Q: The target is a DUF1922 domain-containing protein from a Candidatus Bathyarchaeota archaeon: MVSNRRRGFIIVRCPYCSNLSIAKISYRSRSCSFCGRRFTISQATIVKYADDARMASEIVRSLKKRLRV

The starting antibody Fv, numbered sequentially along each chain, is: VH: QVQLQQSGAELMKPGASVKISCKATGYTFTDYYMEWVKQRPGHGLEWIGEIDPDDGDTHYNEKFKGKATFTADKSSNTAYMQLSSLTSEDSAVYYCARHRPYGFPFTFYWGQGTSVTVSS VL: DIKMTQSPSSMYASLGERVTITCKASQDIYNNLNWFQQKPGKSPKTLIYRASNLKDGVPSRFSGSGSGQDYSLTISSLEYEDMGIYYCLQLLKYPRTFGSGTKLEIK

In silico complex, binder last:
Amino acid sequence: MVSNRRRGFIIVRCPYCSNLSIAKISYRSRSCSFCGRRFTISQATIVKYADDARMASEIVRSLKKRLRV
Amino acid sequence: QVQLQQSGAELMKPGASVKISCKATGYTFTDYYMEWVKQRPGHGLEWIGEIDPDDGDTHYNEKFKGKATFTADKSSNTAYMQLSSLTSEDSAVYYCARHRPYGFPFTFYWGQGTSVTVSS
Amino acid sequence: DIKMTQSPSSMYASLGERVTITCKASQDIYNNLNWFQQKPGKSPKTLIYRASNLKDGVPSRFSGSGSGQDYSLTISSLEYEDMGIYYCLQLLKYPRTFGSGTKLEIK
């Protein structure tokens, strides 16, 4: 768990609406792009880690694709 | 209709390993995470961990790291949990359950359970 | 880890009674809580998801409420088939953690 702090990006789940957002691992907070509520990263579940922004975007697209069906 | 069919009861000796299967039908296997849960008499339910069958990614409860290992076989729509170095503390009913940790739906769909008994 | 304190651990109730079971989380879980019922000899099944949403097919006498750290499951009028063990589960953080369970018996 602690060893994953060196990856630059995380896919997090909004604690209010459960929709996914990308964050840098260094962020303290962000606004959910779906429901608009602000949350701290420590309040959210980390669903996956990613080495860079490109990988994070691909992971999010893959995860969201499952919801369309 | 969604169905999770688990393998049958196991009677095991201490120190052995056992592999429990969970075959999924009625839905797209790679669209949902598979959860694993332990139930000992008098101890309620305990979350062991989960696997994403799509890419093999796992989250383990720290208590079960080194004890439980998850795998998934996309070709047979089957998830597996291996328990190693069995002791009497591992005697329990083990459930698989389908779940998605993001978006909807947020519900579990449970298998029928697999009883593991570790004898002296 | 988020601790889920469930109470009572067991209870007896009469048919037709209103029954309330509670779970307290050690931190705010933002309604990320499910309730499960396990009837004798059966696997668990989901009753309530996200604190207050009744799963399709679950009788309307079941309801969930609460927010923050404090959550409740209510059975408005107890029926014989409601006997069993009830569990809450928090789904905000890893590891996922269950309450210790409430055994509901009919007297």

A: All the structures and outcomes here come from prediction, with no binding measured.

Q: Does VH His99Lys make this antibody a better binder?

A: Yes, it is predicted to, and this variant becomes the parent for further mutations. Neither side chain at this CDR-H3 position keeps a steady contact with the target, so the effect is probably indirect. VH Pro101 now rests against target Leu63 and Leu67, and the VH Thr30 backbone hydrogen-bonds to target Arg66, while VH Tyr102 loses its bond to the target Leu63 backbone. The loop may sit differently against the target's helix.

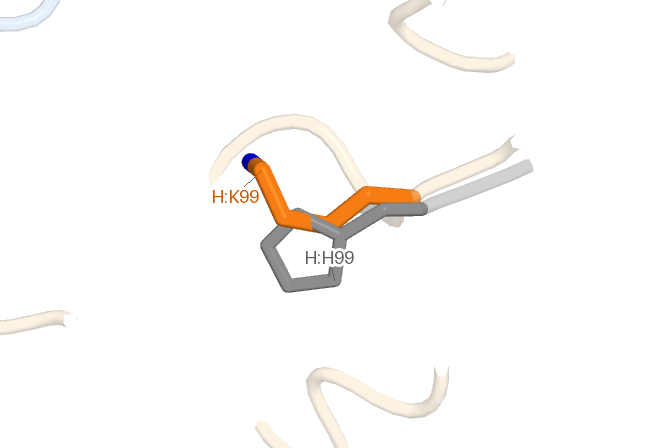
VH His99Lys, with the old side chain gray and the new one orange; target residues, blue in close-ups, are too distant to appear here. Only one of the repeated predictions is pictured each time, with dashes for its possible hydrogen bonds; the text follows the consensus of the predictions, so the two can differ.

Q: Would you keep the VH Thr30Ser + VL Asn32His variant or drop it?

A: Drop it; predicted binding suffers. VH Ser30 preserves the backbone bond to target Arg66. In CDR-L1, VL His32 still bonds to the target Pro15 backbone and also leans on that residue, but lacks asparagine's hydrogen bond to target Arg13. That loss is a plausible cause, though the two mutations are not separated.

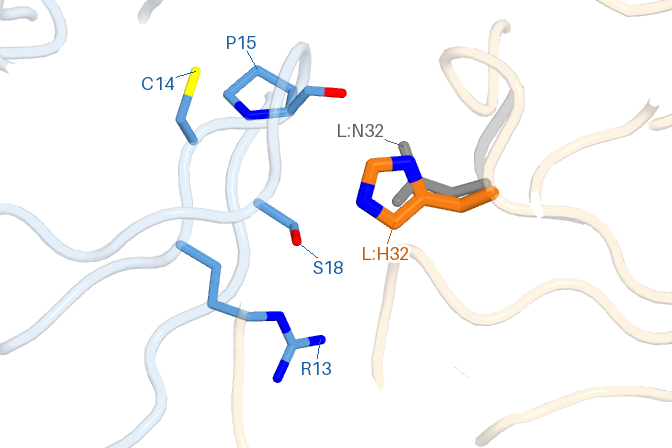
VL Asn32His with target Arg13, Cys14, Pro15 and Ser18.

Q: Does VH Phe104Tyr + VL Tyr30Trp show enhanced affinity over the parent?

A: No, predicted affinity is greatly diminished, so the parent stays. VH Tyr104 still lies against target Cys17 and Ser18, but its backbone bond to the serine disappears. VL Tyr30 touches target Pro15, Tyr16 and Gln43 and hydrogen-bonds to the last, whereas the bulkier tryptophan only packs against Gln43. VL Asn32 and Leu92 also lose contacts with target Pro15, suggesting a disturbed fit around that loop.

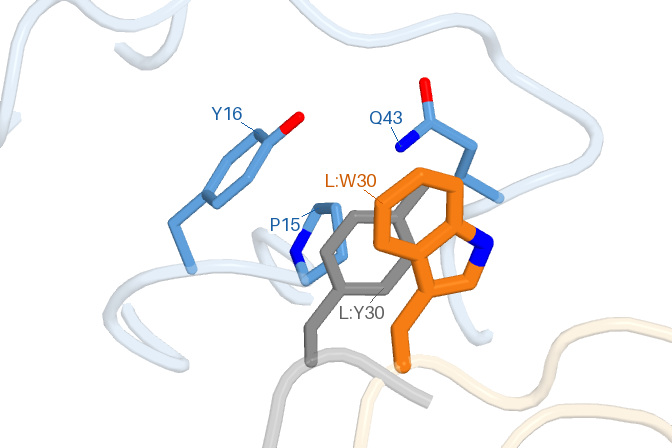
VL Tyr30Trp with target Pro15, Tyr16 and Gln43.

Q: Is VH Tyr102Leu + VL Tyr30Arg harmful or helpful?

A: Very harmful, according to the prediction, and it is dropped. In the parent, VH Tyr102 spans target Leu20, Leu63, Lys64 and Leu67, while VL Tyr30 covers target Pro15 and Tyr16. With both rings replaced, the antibody cannot be placed reliably on the target, so there are no new contacts to show which mutation is responsible.

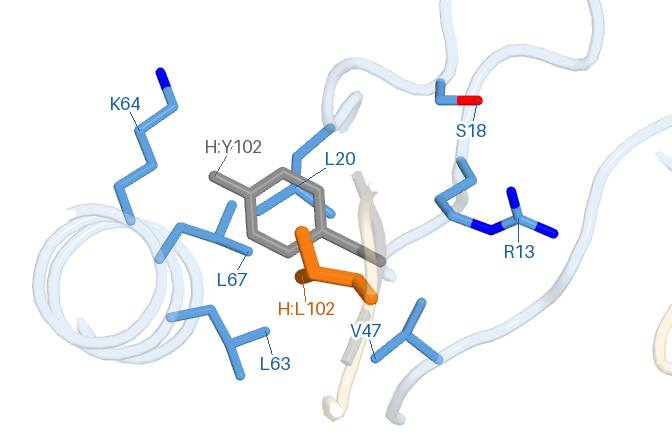
VH Tyr102Leu with target residues including Leu20, Leu63, Lys64 and Leu67.

Q: Does VH Asp31Phe + VL Leu91Glu make a better binder?

A: No, a much worse one in the model, and neither is kept. VH Phe31 lies against target Arg66, as the aspartate does. The backbone hydrogen bond from VL position 91 switches from target Arg13 to Thr45, and VL Tyr30 and Arg50 lose their bonds to target Gln43 and Tyr16, respectively. A charge replacing leucine may unsettle the VL loops, but the phenylalanine could also contribute.

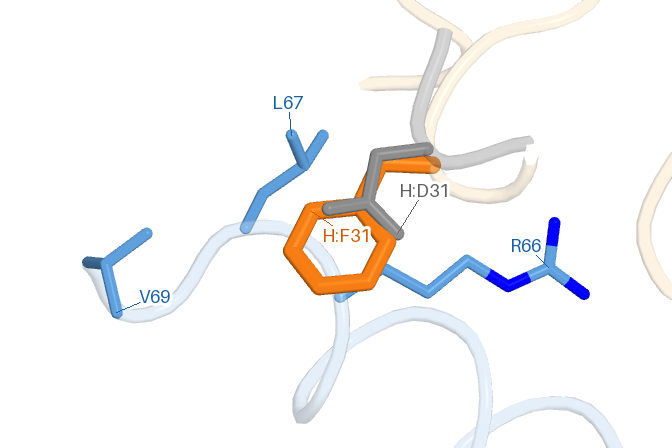
VH Asp31Phe with target Arg66, Leu67 and Val69.

Q: Would you keep or drop VH Asp31Ser + VL Tyr94His?

A: Keep it; predicted binding improves, making this the new parent. Both smaller side chains retain a partner, VH Ser31 against target Arg66 and VL His94 against target Thr45. The gains lie elsewhere: VH His59 touches target Val47 and bonds to its backbone, and VL Leu92 forms a backbone-to-backbone hydrogen bond with target Thr45. Less bulk may let this stretch settle closer, though neither mutation can be credited alone.

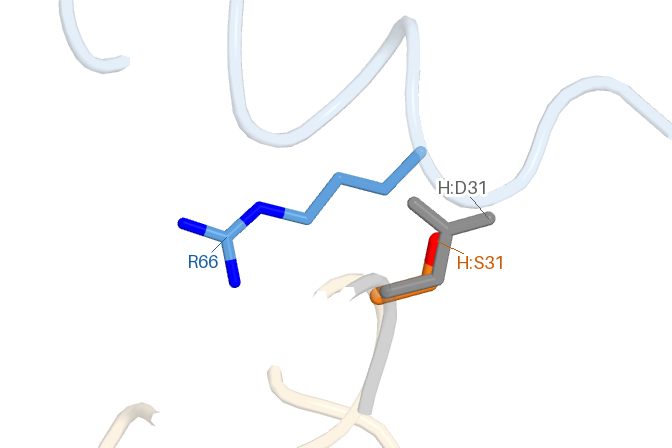
VH Asp31Ser with target Arg66.

Q: Does VH Arg100Leu show enhanced affinity over the parent?

A: No, predicted affinity is comparable, and arginine stays. Either side chain rests on target Leu67, which suggests that this contact uses arginine's hydrocarbon stem more than its charge. Elsewhere, VL Lys93 replaces VL Tyr30 against target Gln43, and VL His94 loses touch with target Thr45.

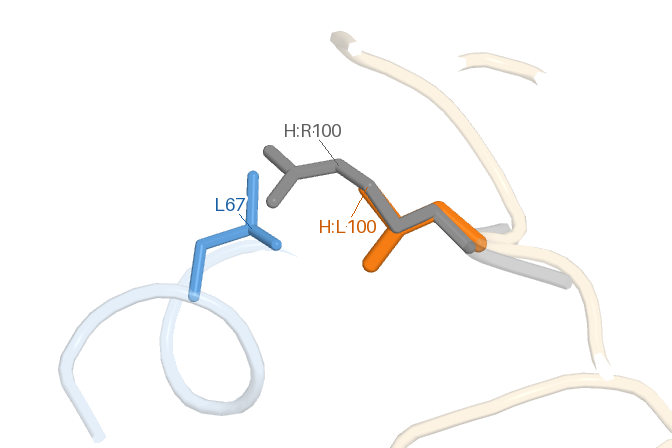
VH Arg100Leu with target Leu67.

Q: Is VH Phe106Tyr harmful or helpful?

A: Helpful, the prediction suggests, and it joins the parent. Both rings lie against target Arg13, and aromatic faces generally suit arginine's flat, positively charged end. The added hydroxyl makes no identified hydrogen bond, however. The VH His59 bond to target Val47 and the VL His94 contact with target Thr45 are even lost, so the contacts do not explain the gain.

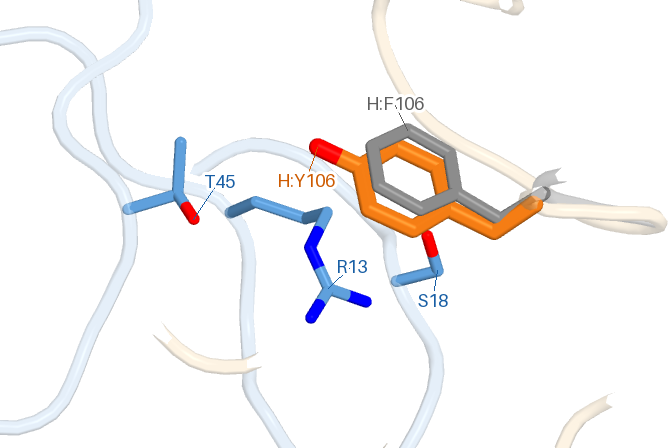
VH Phe106Tyr with target Arg13, Ser18 and Thr45.

Q: Does VH Tyr102Leu alone make a better binder?

A: No, it is predicted to make a far worse one, so tyrosine stays. Again no dependable bound arrangement emerges, this time from a single mutation. Leucine is hydrophobic, but it probably lacks the reach and broad surface needed to bridge from target Leu20 on a strand to Leu63, Lys64 and Leu67 around the helix end.

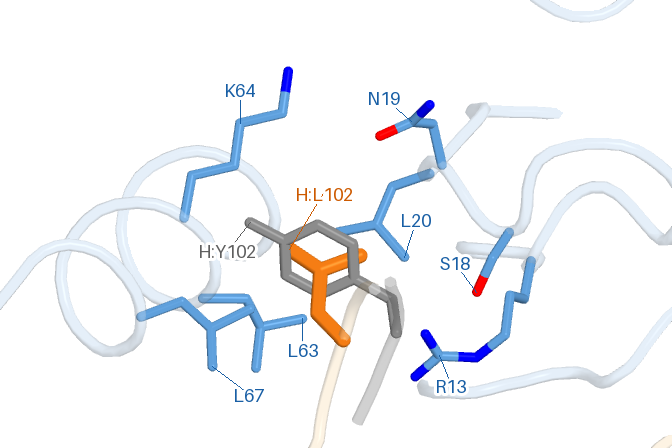
VH Tyr102Leu with target residues including Ser18, Leu20, Leu63 and Leu67.

Q: Would you keep or drop VH Tyr102Leu + VH Tyr106Glu?

A: Drop it; modelled binding suffers badly. VH Leu102 reaches only target Leu20, giving up Leu63, Lys64 and Leu67, which supports the idea that it is too short. VH Glu106 hardly meets target Arg13, so the opposite charge supplies no salt bridge in place of the ring's packing. The backbone pairing of VL Leu92 with target Thr45 also goes.

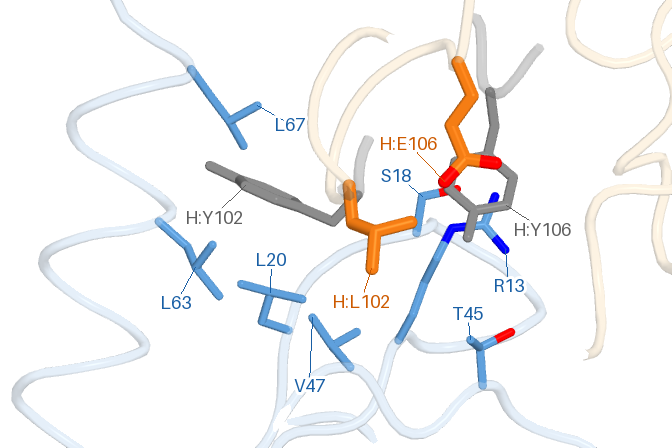
VH Tyr102Leu + VH Tyr106Glu with target residues including Arg13, Leu20, Leu63 and Leu67.

Q: Does VH Asp54Thr + VH Gly103Asp enhance affinity over the parent?

A: No, computed affinity is sharply diminished, and both are discarded. In CDR-H2, VH Thr54 offers target Arg66 only a hydrogen bond where aspartate makes a salt bridge. VH Asp103 touches target Leu67 but loses glycine's backbone bonds to target Ser18, perhaps because that close approach leaves no room for a side chain. Either loss could account for the result.

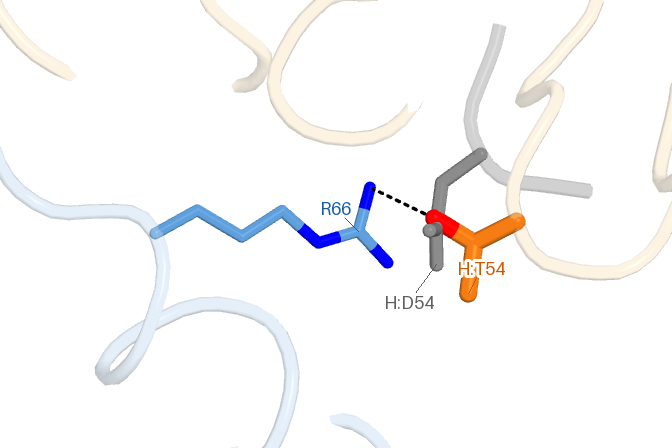
VH Asp54Thr with target Arg66.

Q: Is VL Asn32Ser harmful or helpful?

A: Very harmful in the prediction, so asparagine remains. Its amide hydrogen-bonds to both target Arg13 and the target Pro15 backbone, while the shorter serine scarcely reaches either. VL Leu92 also loses its backbone pairing with target Thr45. Together with the histidine variant, this suggests that the site needs asparagine's length and its ability to donate and accept hydrogen bonds in this geometry.

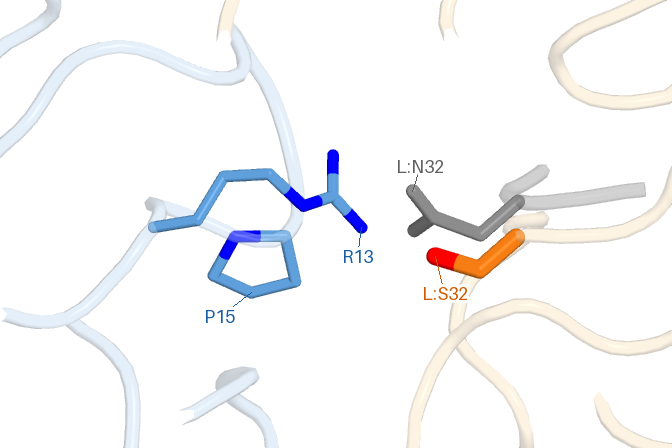
VL Asn32Ser with target Arg13 and Pro15.

Q: Does VH Phe104Tyr alone make a better binder?

A: No, predicted binding is about the same, and phenylalanine stays. Both rings cover target Cys17 and Ser18, so the hydroxyl seems tolerated but unused. VL Lys93 picks up contacts with target Gln43 and Ala44 without evident benefit. This points to VL Tyr30Trp as the likelier problem in the earlier pair, although the parent has since changed.

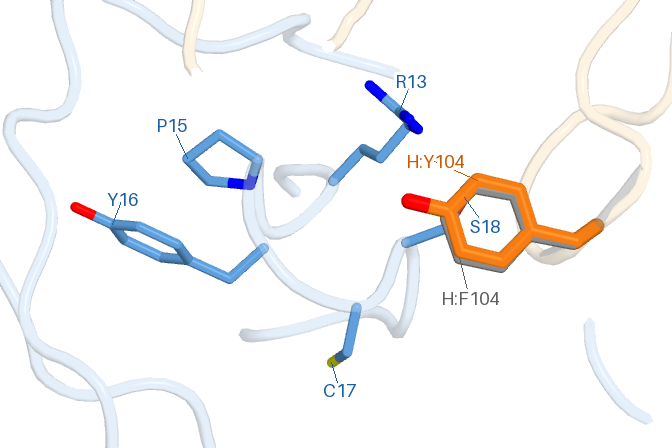
VH Phe104Tyr with target residues including Tyr16, Cys17 and Ser18.

Q: Would you keep or drop VL Leu92Ile?

A: Either way; predicted binding hardly shifts, and the parent keeps leucine. Isoleucine preserves the packing against target Gln43 and adds a contact with target Pro15. The hydrogen bonds to target Thr45 come from this CDR-L3 residue's backbone, which may be why a similar side chain serves equally well.

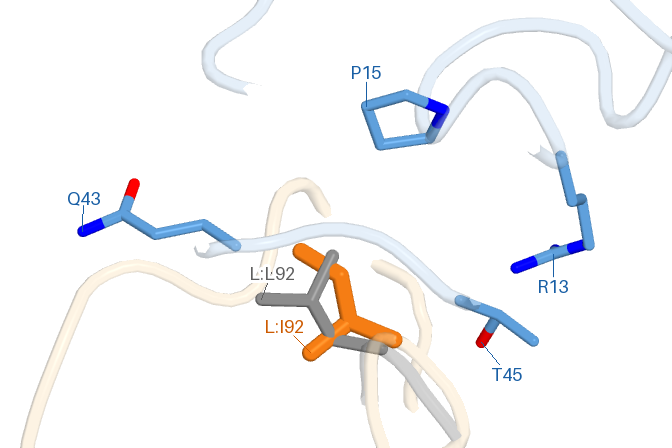
VL Leu92Ile with target Arg13, Pro15, Gln43 and Thr45.

Q: Does VH Tyr106Met + VL Arg50Lys show enhanced affinity?

A: No, it is comparable in the model, so neither is carried forward. VH Met106 still lies against target Arg13. VL Lys50 hydrogen-bonds to the backbones of target Pro15 and Tyr16, whereas the parent's arginine only grazes Tyr16. Meanwhile, VL Arg96 comes near target Arg13, bringing two positive charges together. Gains and costs may cancel, or both mutations may be nearly neutral.

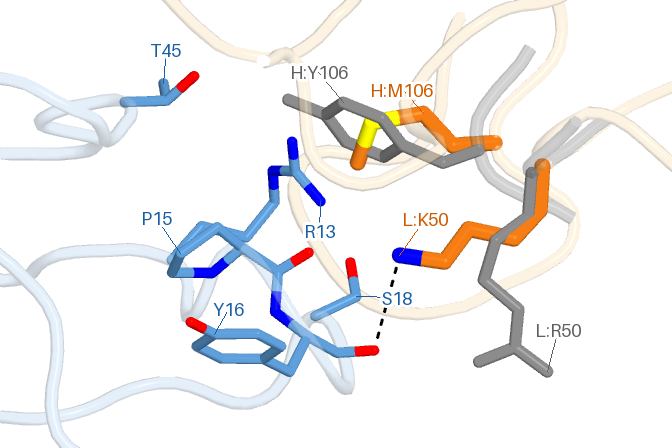
VH Tyr106Met + VL Arg50Lys with target residues including Arg13, Pro15 and Tyr16.

Q: Is VL Tyr30Arg + VL Leu91Val harmful or helpful?

A: Helpful, by the prediction, and the pair enters the parent. VL Arg30 keeps the packing against target Pro15 and Tyr16 and adds a hydrogen bond to the latter, as suits a long side chain with a polar tip. VL Val91 retains the backbone bond to target Arg13. Packing also appears between VH Asp52 and target Lys48, VL Lys93 and target Gln43, and VL His94 and target Thr45. The credit belongs to the pair, since neither mutation appears alone.

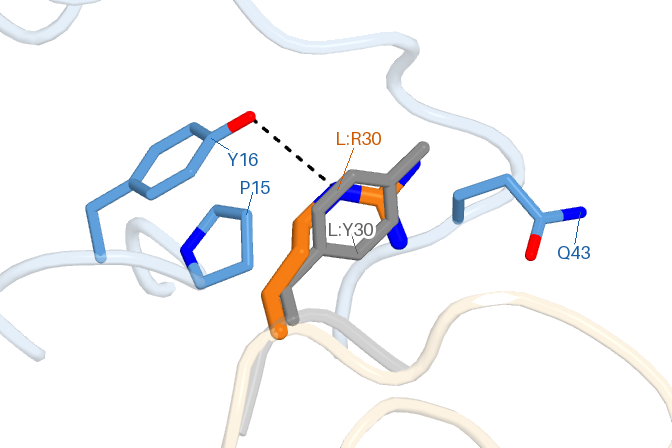
VL Tyr30Arg with target Pro15, Tyr16 and Gln43.

Q: Does VH Tyr106Arg make a better binder?

A: No, a far worse one is predicted, and it is dropped. The arginine hydrogen-bonds to target Ser18, but puts a positive charge beside target Arg13 where the parent has a ring. Repulsion and lost packing probably outweigh the new bond. Farther off, the hydrogen bonds from VH Tyr33 to target Val47 and from VL Gln27 to target Gln43 disappear.

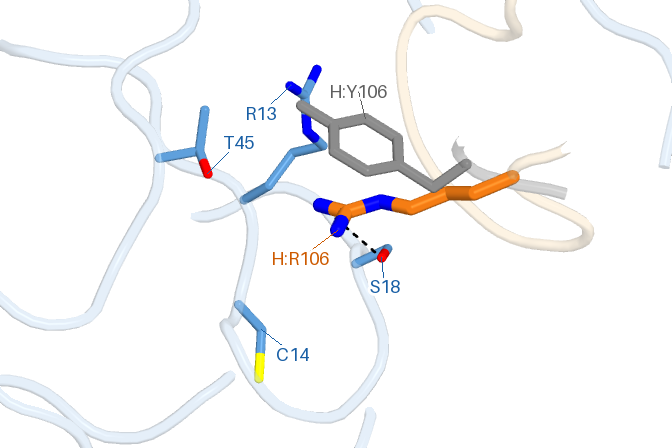
VH Tyr106Arg with target Arg13, Cys14, Ser18 and Thr45.

Q: Would you keep or drop VH Tyr106Leu?

A: Drop it; binding is expected to suffer. Leucine still touches target Arg13 but offers it no aromatic face. As in the methionine variant, VL Arg96 ends up close to that target arginine, so a ring may also help keep the two charges apart. The methionine variant may avoid a net cost through its flexibility or its accompanying mutation.

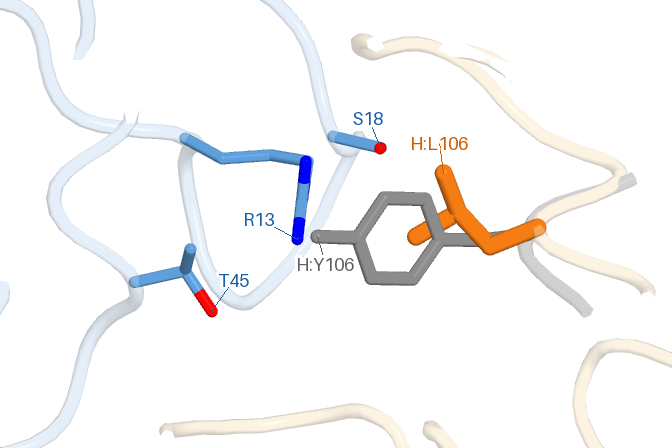
VH Tyr106Leu with target Arg13, Ser18 and Thr45.

Q: Which design comes out best overall?

A: The one carrying VH Asp31Ser + VH His99Lys + VH Phe106Tyr + VL Tyr30Arg + VL Leu91Val + VL Tyr94His. It is predicted to bind far better than the starting antibody, with a confidently modelled interface. Its sequence is: VH: QVQLQQSGAELMKPGASVKISCKATGYTFTSYYMEWVKQRPGHGLEWIGEIDPDDGDTHYNEKFKGKATFTADKSSNTAYMQLSSLTSEDSAVYYCARKRPYGFPYTFYWGQGTSVTVSS VL: DIKMTQSPSSMYASLGERVTITCKASQDIRNNLNWFQQKPGKSPKTLIYRASNLKDGVPSRFSGSGSGQDYSLTISSLEYEDMGIYYCLQVLKHPRTFGSGTKLEIK

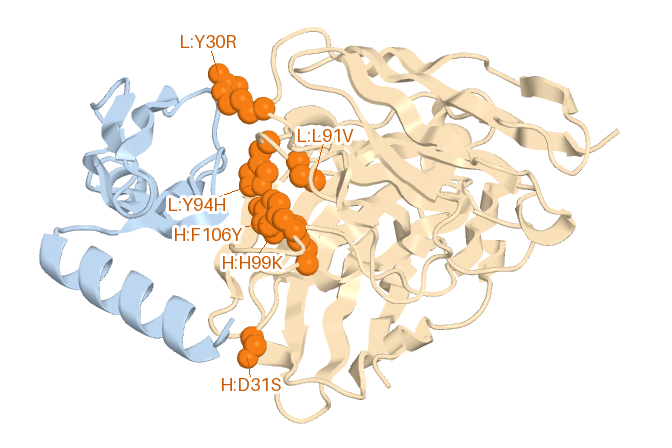
The whole final complex, with the target pale blue, the antibody pale orange and the side chains that differ from the start as orange spheres.

Q: What does this target want from a binder?

A: In CDR-H3, the predictions favor tyrosine at VH 102 across target Leu20, Leu63, Lys64 and Leu67, and tyrosine at VH 106 against target Arg13. Between them, VH Gly103 bonds through its backbone to target Ser18, and either phenylalanine or tyrosine suits VH 104. Lysine at VH 99 seems to help indirectly. In CDR-H2, VH Asp52, Asp54, Asp55 and Asp57 supply negative charge for target Lys48 and Arg66, though only VH Asp54 is varied, and only in a pair.

On VL, they favor Asn32 bridging target Arg13 and Pro15, and a backbone at VL 92 placed to pair with target Thr45. VL Arg30 with VL Val91, and VH Ser31 with VL His94, are favored as pairs.

They argue against leucine at VH 102, arginine or leucine at VH 106, and serine at VL 32. With less certainty, since these appear only in pairs, they also disfavor tryptophan at VL 30, histidine at VL 32, glutamate at VL 91 or VH 106, phenylalanine at VH 31, and giving up the charge at VH 54 or the glycine at VH 103.